Side-chain replacements in a minibinder directed at the copper chaperone CopZ

A cysteine in a loop just ahead of a helix was the most distinctive residue of the site examined on CopZ, a bacterial copper chaperone. With a second cysteine three positions along, it forms the protein's metal-binding motif. All structures and effects described here were computed, so each verdict came from a prediction and none from an assay.

Target sequence: MTTATIPVQGMTCQGCVNSVTKALNTVDGVNKVEVSLENNQAKVTYDEAKASVLELKTAIEDAGYDVE

Starting binder, 85 residues: SRREEKRRIALDHFKDMLEGLEDELGIEDSPEAEDVYEDIFEELVEENGVEFDEDLTDKEVRRMIIKVFGRNEEDIKRRVRERLS

The two are predicted to dock like this:
């Protein structure tokens, strides 16, 4: 397991936090998701044999948010 | 139709965002809540003049919903409380 911190732009409320959380949990290998509205980031613990940072970023972008 | 599919994507995203507010609103997930969320979605789409152009990407549709939700967040909460107390 490893942890990635992904900056996320465009989150304005707890509804946004939930949509990002759900998007990340659809990625196979994701273990824990902590989305911070205040810090504009998603902290994801995942199995690096199953998922990659690119897949995590793609899931967030597909949900309608910009990632750095 | 593709337009109907874009509308469905928008509705699903709206519901996901509303579910993120359930703890704040004191509401349990239920089929009744889902029906109310859909009703509110339809009202806001009409009131805000939202159109689901078939040429929009899924990401663009979701981004539209994020904007509508953010503009109307307090109103959305009020409508939910009125119907699901």

In the starting model, the binder's first helix and the loop after it lay against the target helix carrying Gly15, Cys16, Asn18 and Lys22, and also reached target Ala63. The binder's fourth helix ran from target residues Glu61 to Asp66 across to the loop cysteine, Cys13. Each step was made on the running best, initially this design, and compared with it.

Step 1. The His13 to Phe form of the binder was predicted to grip the target far less tightly. Binder His13, in the first helix, had packed on target Ala63 and hydrogen-bonded to its backbone. Phenylalanine keeps a flat ring but cannot form that bond, which may have mattered in this setting. The variant could not be placed reliably on the target, and the starting design was kept.

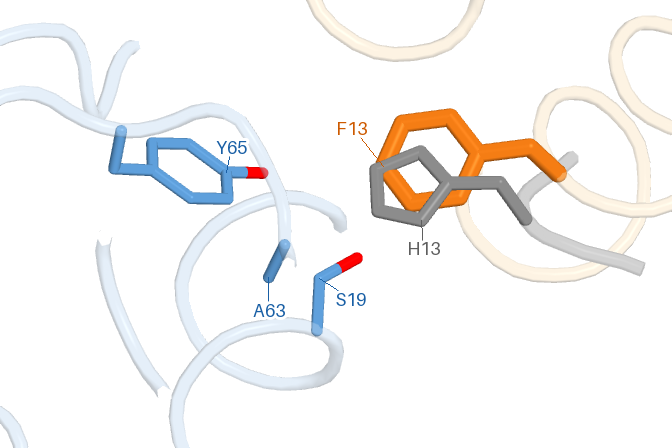
Binder His13 to Phe beside target Ser19, Ala63 and Tyr65, with the old side chain gray, the new one orange and target residues blue. Each close-up shows one of several predicted models, with close polar atoms joined by dashes; only those that persist from model to model count as bonds in the text.

Step 2. Here Asp16 to Glu and Met17 to Ala were examined together, and predicted binding was greatly diminished. In the first helix, binder Asp16 had formed a salt bridge with target Lys22, while Met17 had packed on target Gly15 and Cys16. Glutamate carries the charge one carbon farther out, and alanine removes most of the packing surface. Either could have been responsible, and no dependable model of the complex emerged to distinguish them. Neither was retained.

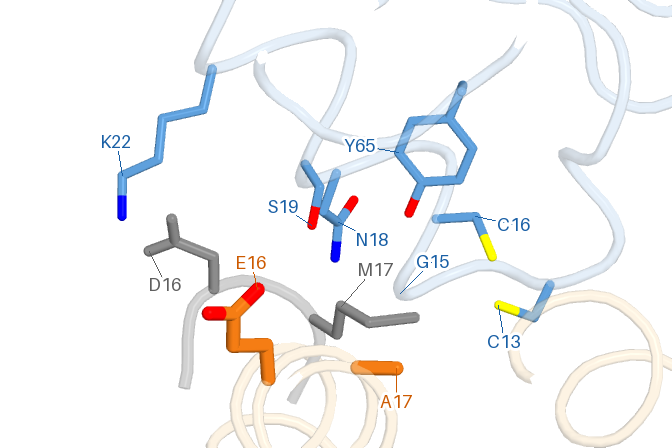
Binder Asp16 to Glu and Met17 to Ala near target Gly15, Cys16, Asn18 and Lys22.

Step 3. Computed affinity following Asp16 to His turned out much lower. Besides pairing with target Lys22, the aspartate had packed against it and used its own backbone to hydrogen-bond to target Asn18. Histidine is bulkier and lacks the negative charge, so it was plausibly a poor partner for the lysine. The binding arrangement became uncertain, and Asp16 stayed.

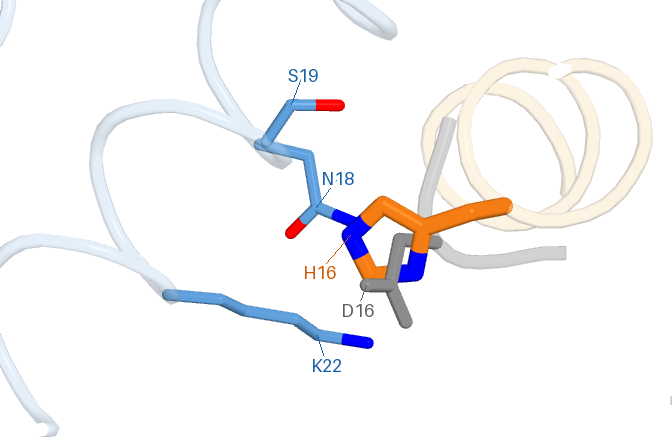
Binder Asp16 to His with target Asn18, Ser19 and Lys22.

Step 4. What the Phe69 to Tyr replacement did to predicted binding was improve it. Binder Phe69, in the fourth helix, had packed on target Cys13, and tyrosine kept this contact while also reaching Gly15. Nearby, binder Glu73 gained a hydrogen bond to the backbone of target Gln14, and Arg63 settled against target Gly64. The backbone bond to target Asn18 passed from binder Asp16 to Met17, and Leu21 left target Gln14. No hydrogen bond was seen for the added hydroxyl, so the gain may have come from a slightly different seating of the binder. This variant became the running best.

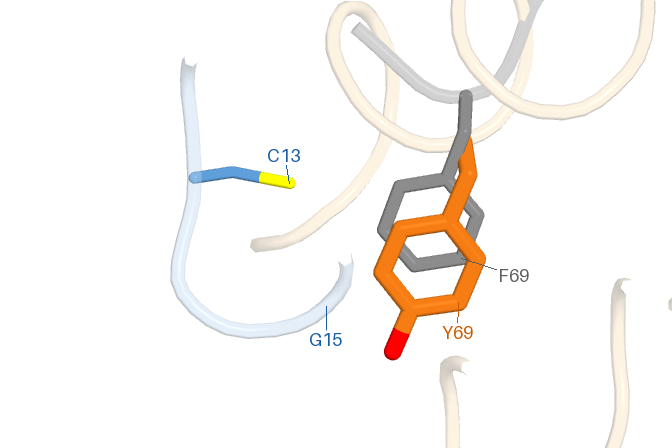
Binder Phe69 to Tyr beside target Cys13 and Gly15.

Step 5. Binding was next assessed for a variant combining Arg62 to Lys, Tyr69 to His and Gly70 to Val, which was predicted to bind less strongly than the running best. All three lay in the fourth helix. Lys62 reproduced the arginine's hydrogen bond to the backbone of target Asp62 and its packing on Ala63. The smaller His69 kept target Gly15 but lost Cys13, which was now contacted by Val70, where glycine had only grazed it. Binder Glu73 stopped packing on target Gln14. The changes around the cysteine seemed the likelier cause, although none was tested alone, and the set was dropped.

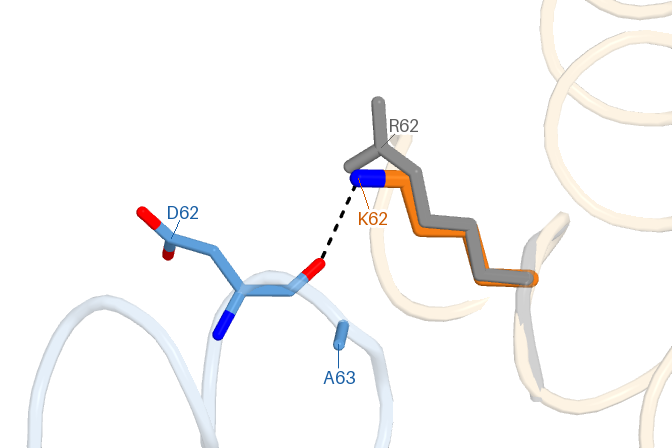
Binder Arg62 to Lys with target Asp62 and Ala63.

Step 6. With Glu19 to Gln and Glu73 to Ile, the binder was predicted to hold the target much more weakly. Binder Glu19, in the loop after the first helix, had formed a salt bridge with target Lys22. Glu73 had packed on target Cys13 and Gln14 and hydrogen-bonded to the backbone of Gln14 and Gly15. These residues lie at the start of a helix, where exposed backbone amides generally welcome an acidic side chain. The replacements removed both charges, and isoleucine cannot accept such bonds. No trustworthy complex was obtained, and both glutamates were kept.

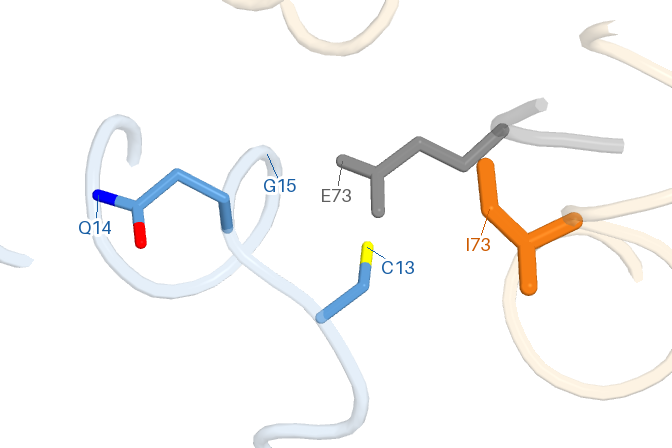
Binder Glu73 to Ile facing target Cys13, Gln14 and Gly15.

Step 7. Glu19 to Asp and Glu73 to Asp were then examined, and modelled binding was essentially unaffected. The shorter Asp19 lost the salt bridge and only brushed target Asn18 and Lys22, while Asp73 retained just the packing on Cys13. These particular bonds were therefore dispensable in the model. Comparison with step 6 suggested that negative charge, or at least polarity, at one or both positions counted for more than exact reach. The running best did not change.

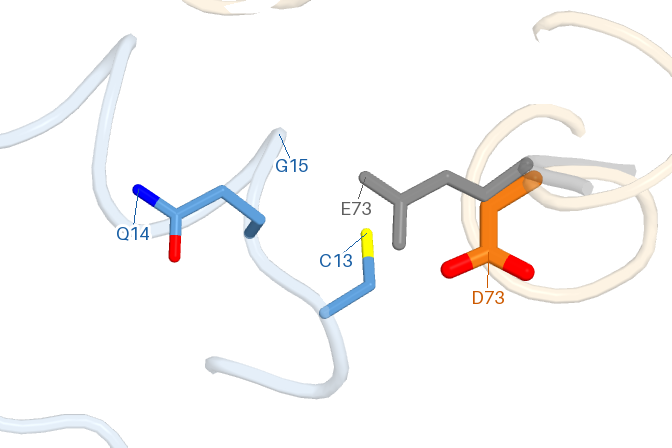
Binder Glu73 to Asp facing target Cys13, Gln14 and Gly15.

Step 8. Predicted affinity following His13 to Phe and Leu18 to Ile turned out far lower. Binder Phe13 packed on target Ser19 and Ala63 but lacked the histidine's hydrogen bond. Leu18 had made only glancing contact with target Asn18, and Ile18 made no persistent contact. Neighbouring Met17 also lost its backbone bond to Asn18. Isoleucine branches close to the backbone and may have disturbed the end of the first helix, but its effect could not be separated from that of Phe13. Both were discarded.

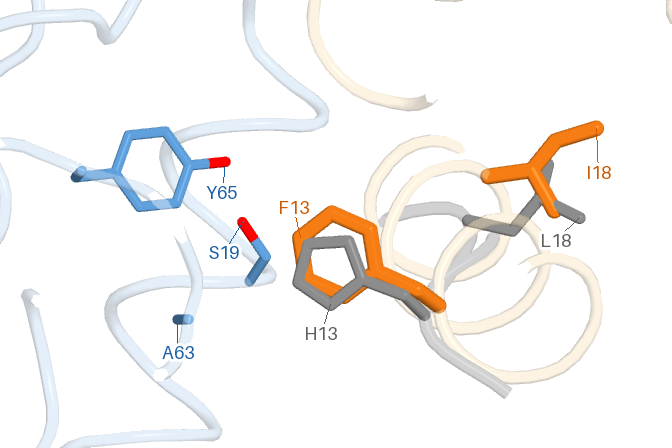
Binder His13 to Phe and Leu18 to Ile, with target Ser19, Ala63 and Tyr65.

Step 9. Together, Leu18 to Ala, Leu44 to Ile and Lys59 to Arg improved predicted binding. Neither Ala18 nor Ile44, in the third helix, contacted the target consistently. In the fourth helix, Lys59 had merely packed on target Glu61 and Gly64, whereas Arg59 hydrogen-bonded to the backbone of Glu61 and Tyr65 and formed a salt bridge with Asp66. Arginine's broad charged group can engage several oxygens at once, making it the most plausible contributor, though it was not isolated. Elsewhere, the backbone bond to target Asn18 returned from Met17 to Asp16, Tyr69 left target Gly15, and Glu73 lost its bond to Gln14. All three replacements were carried forward.

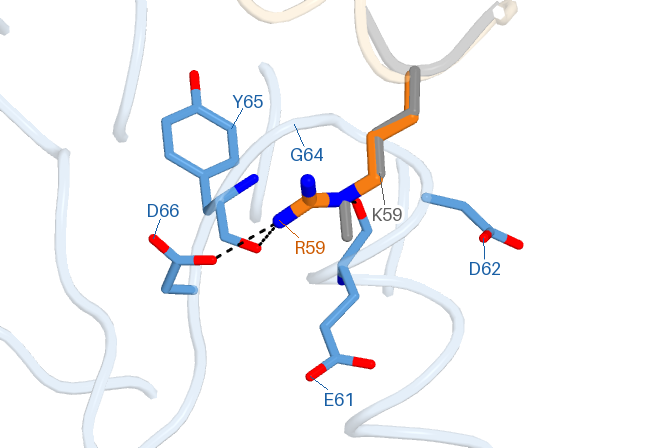
Binder Lys59 to Arg among target Glu61, Gly64, Tyr65 and Asp66.

Step 10. A variant carrying His13 to Leu and Met17 to His was predicted to bind far less strongly than the running best. Leucine could not supply the hydrogen bond to the backbone of target Ala63, and a polar ring replaced the flexible methionine that had lain on target Gly15 and Cys16. Two contacts of the first helix were thus altered at once, and the model found no convincing placement. The variant was set aside.

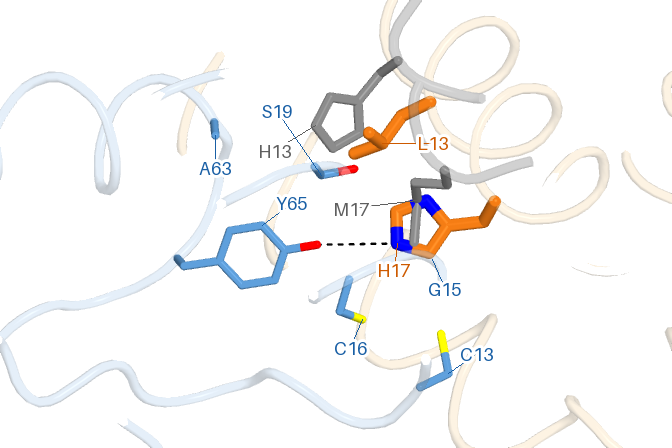
Binder His13 to Leu and Met17 to His near target Gly15, Cys16, Ser19 and Ala63.

Step 11. The form with Asp16 to Glu and Arg62 to Glu had a much weaker predicted grip, and its position on the target was unresolved. Binder Arg62 had donated a hydrogen bond to the backbone of target Asp62 and packed on Ala63. Glutamate cannot donate that bond and would bring negative charge toward an already acidic patch. Lengthening Asp16 may also have upset its pairing with target Lys22, although here, as in step 2, that replacement was not tested alone. Neither was kept.

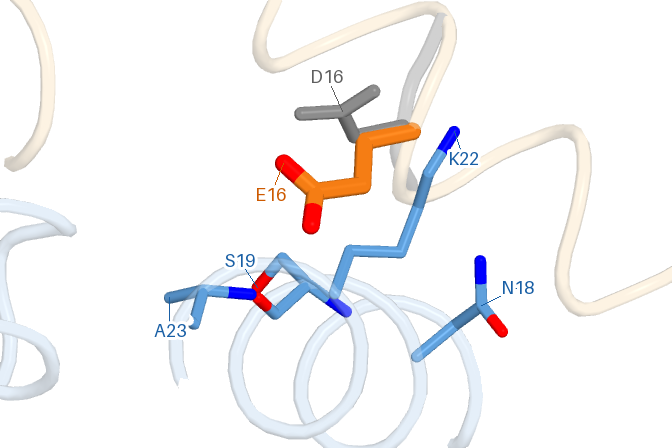
Binder Asp16 to Glu, laid onto the earlier design's pose, with target Asn18, Ser19 and Lys22.

Step 12. Met17 to Ile was examined by itself, and computed binding was sharply diminished. Methionine had covered target Gly15 and Cys16, but isoleucine reached only Gly15. Binder Leu21 moved onto target Gln14 and Gly15, while Arg59 exchanged its bonds to Tyr65 and Asp66 for a salt bridge with Asp62. The long, unbranched methionine apparently seated the binder in a way that hydrophobicity alone could not, consistent with the losses in variants carrying alanine or histidine there. Met17 was retained.

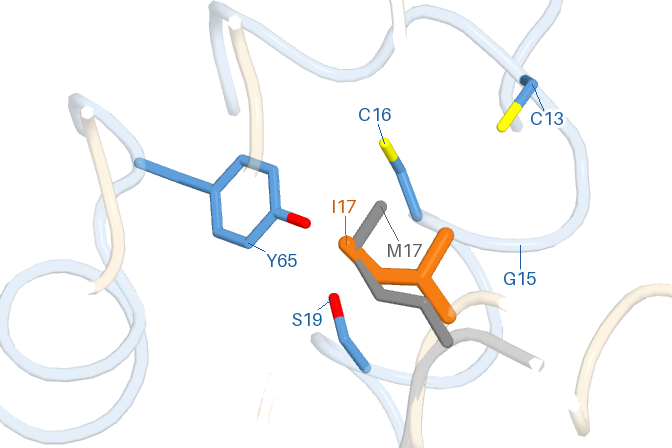
Binder Met17 to Ile near target Cys13, Gly15, Cys16 and Tyr65.

Step 13. Expected affinity after His13 to Phe and Gly20 to Arg was much lower. The hydrogen bond to target Ala63 was again given up. Binder Gly20, in the loop, had sat at the fringe of target Gln14 and Asn18, where a large arginine could have crowded the interface or strained the turn. With no reliable structure for the complex, these explanations remained conjectures, and the pair was rejected.

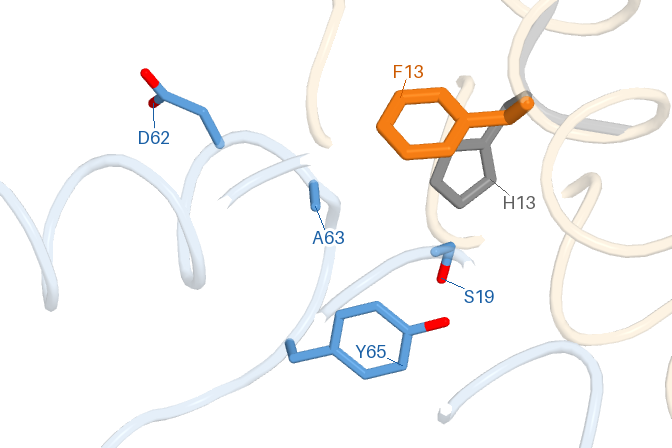
Binder His13 to Phe, laid onto the earlier design's pose, with target Ser19, Asp62, Ala63 and Tyr65.

Step 14. Lys67 to Ser did essentially nothing to predicted binding. Although it lay in the fourth helix, binder position 67 had no lasting target contact with either side chain, which probably explained the tolerance. The running best kept its lysine.

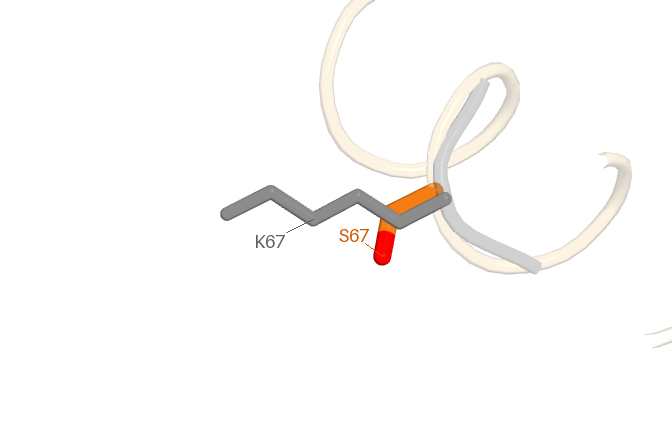
Binder Lys67 to Ser, with no target residue close enough to be drawn.

Step 15. The variant combining Met17 to Ile and Tyr69 to Phe was predicted to bind less strongly than the running best. Ile17 again missed target Cys16, and Leu21 again moved onto Gln14 and Gly15. Phe69 lost the tyrosine's contact with target Cys13, and binder Arg63 lost its bond to the backbone of Gly64, while His13 gained one to target Ser19. The decline was milder than with Ile17 alone, which the contacts did not clearly explain. Neither replacement was adopted.

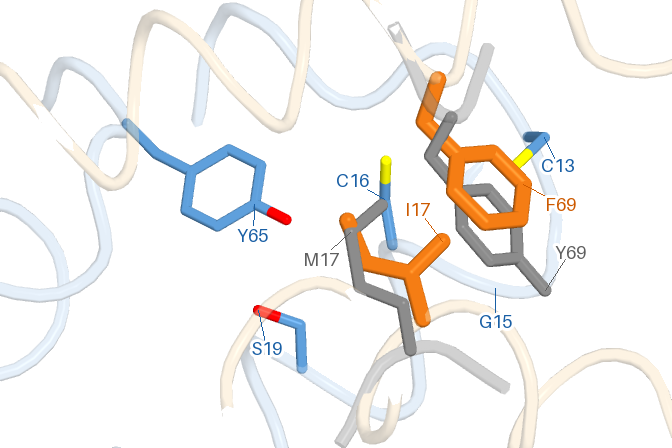
Binder Met17 to Ile and Tyr69 to Phe near target Cys13, Gly15, Cys16 and Tyr65.

Step 16. With His13 to Phe and Gly70 to Ala, the binder was predicted to grip the target more tightly. Phe13 gave up the hydrogen bond and packed on target Ser19 and Ala63, as in step 8. Ala70 packed on target Cys13, where glycine had lacked steady contact. The backbones of binder Met17 and Glu19 took over from Asp16 in bonding to target Asn18, and Arg59 added packing on Gly64. Alanine favors helices and adds a small nonpolar surface, so it may have steadied an arrangement that suited Phe13. It was never tested alone, however, and the gain belonged to the pair. Both were retained, and the histidine's bond was evidently not indispensable.

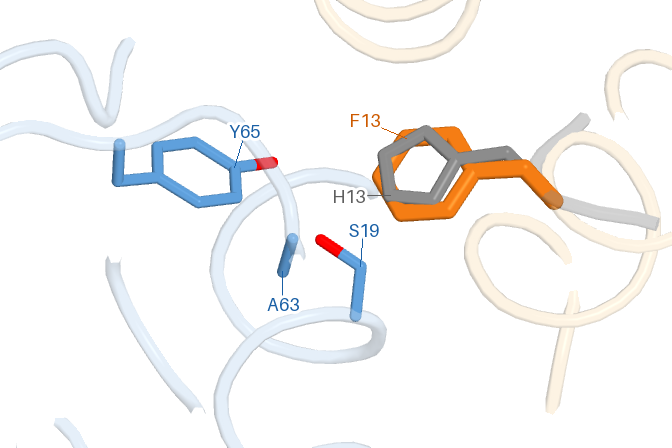
Binder His13 to Phe beside target Ser19, Ala63 and Tyr65.

The design from step 16 was the best overall, with a confidently modelled interface and far better predicted binding than the start. It carried His13 to Phe, Leu18 to Ala, Leu44 to Ile, Lys59 to Arg, Phe69 to Tyr and Gly70 to Ala.

Final binder: SRREEKRRIALDFFKDMAEGLEDELGIEDSPEAEDVYEDIFEEIVEENGVEFDEDLTDREVRRMIIKVYARNEEDIKRRVRERLS

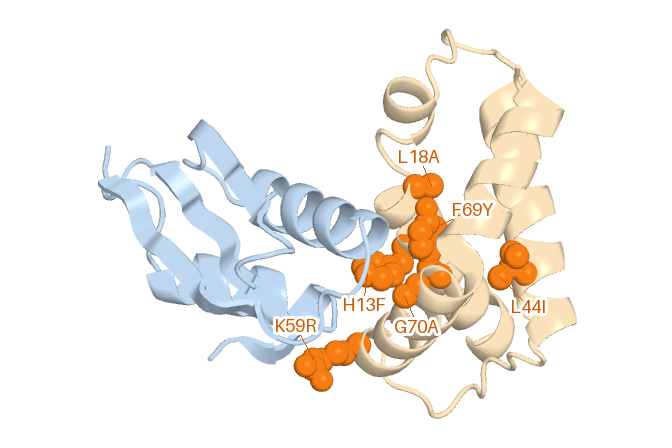
The final complex, with the target pale blue, the binder pale orange and side chains that differ from the start as orange spheres.

Around the target's cysteines, the predictions favored methionine at binder position 17 on Gly15 and Cys16, tyrosine at 69 by Gly15, a small alanine at 70 on Cys13, and an acid at 73. Along target Glu61 to Asp66, they favored basic hydrogen-bond donors at binder positions 59, 62 and 63, all arginine in the best design, with Ile66 packing on target Gly64 and Tyr65. Facing target Lys22, they favored aspartate at 16 and an acid at 19, with glycine kept at 20. Phenylalanine at 13 was favored only in the design that also had Ala70, and histidine was the safer choice otherwise. The clearest replacements to avoid were isoleucine at 17 and histidine at 16, each of which sharply lowered predicted binding alone. On the weaker evidence of combined replacements, the predictions also disfavored glutamate at 16 or 62, alanine or histidine at 17, and removing both charges at 19 and 73.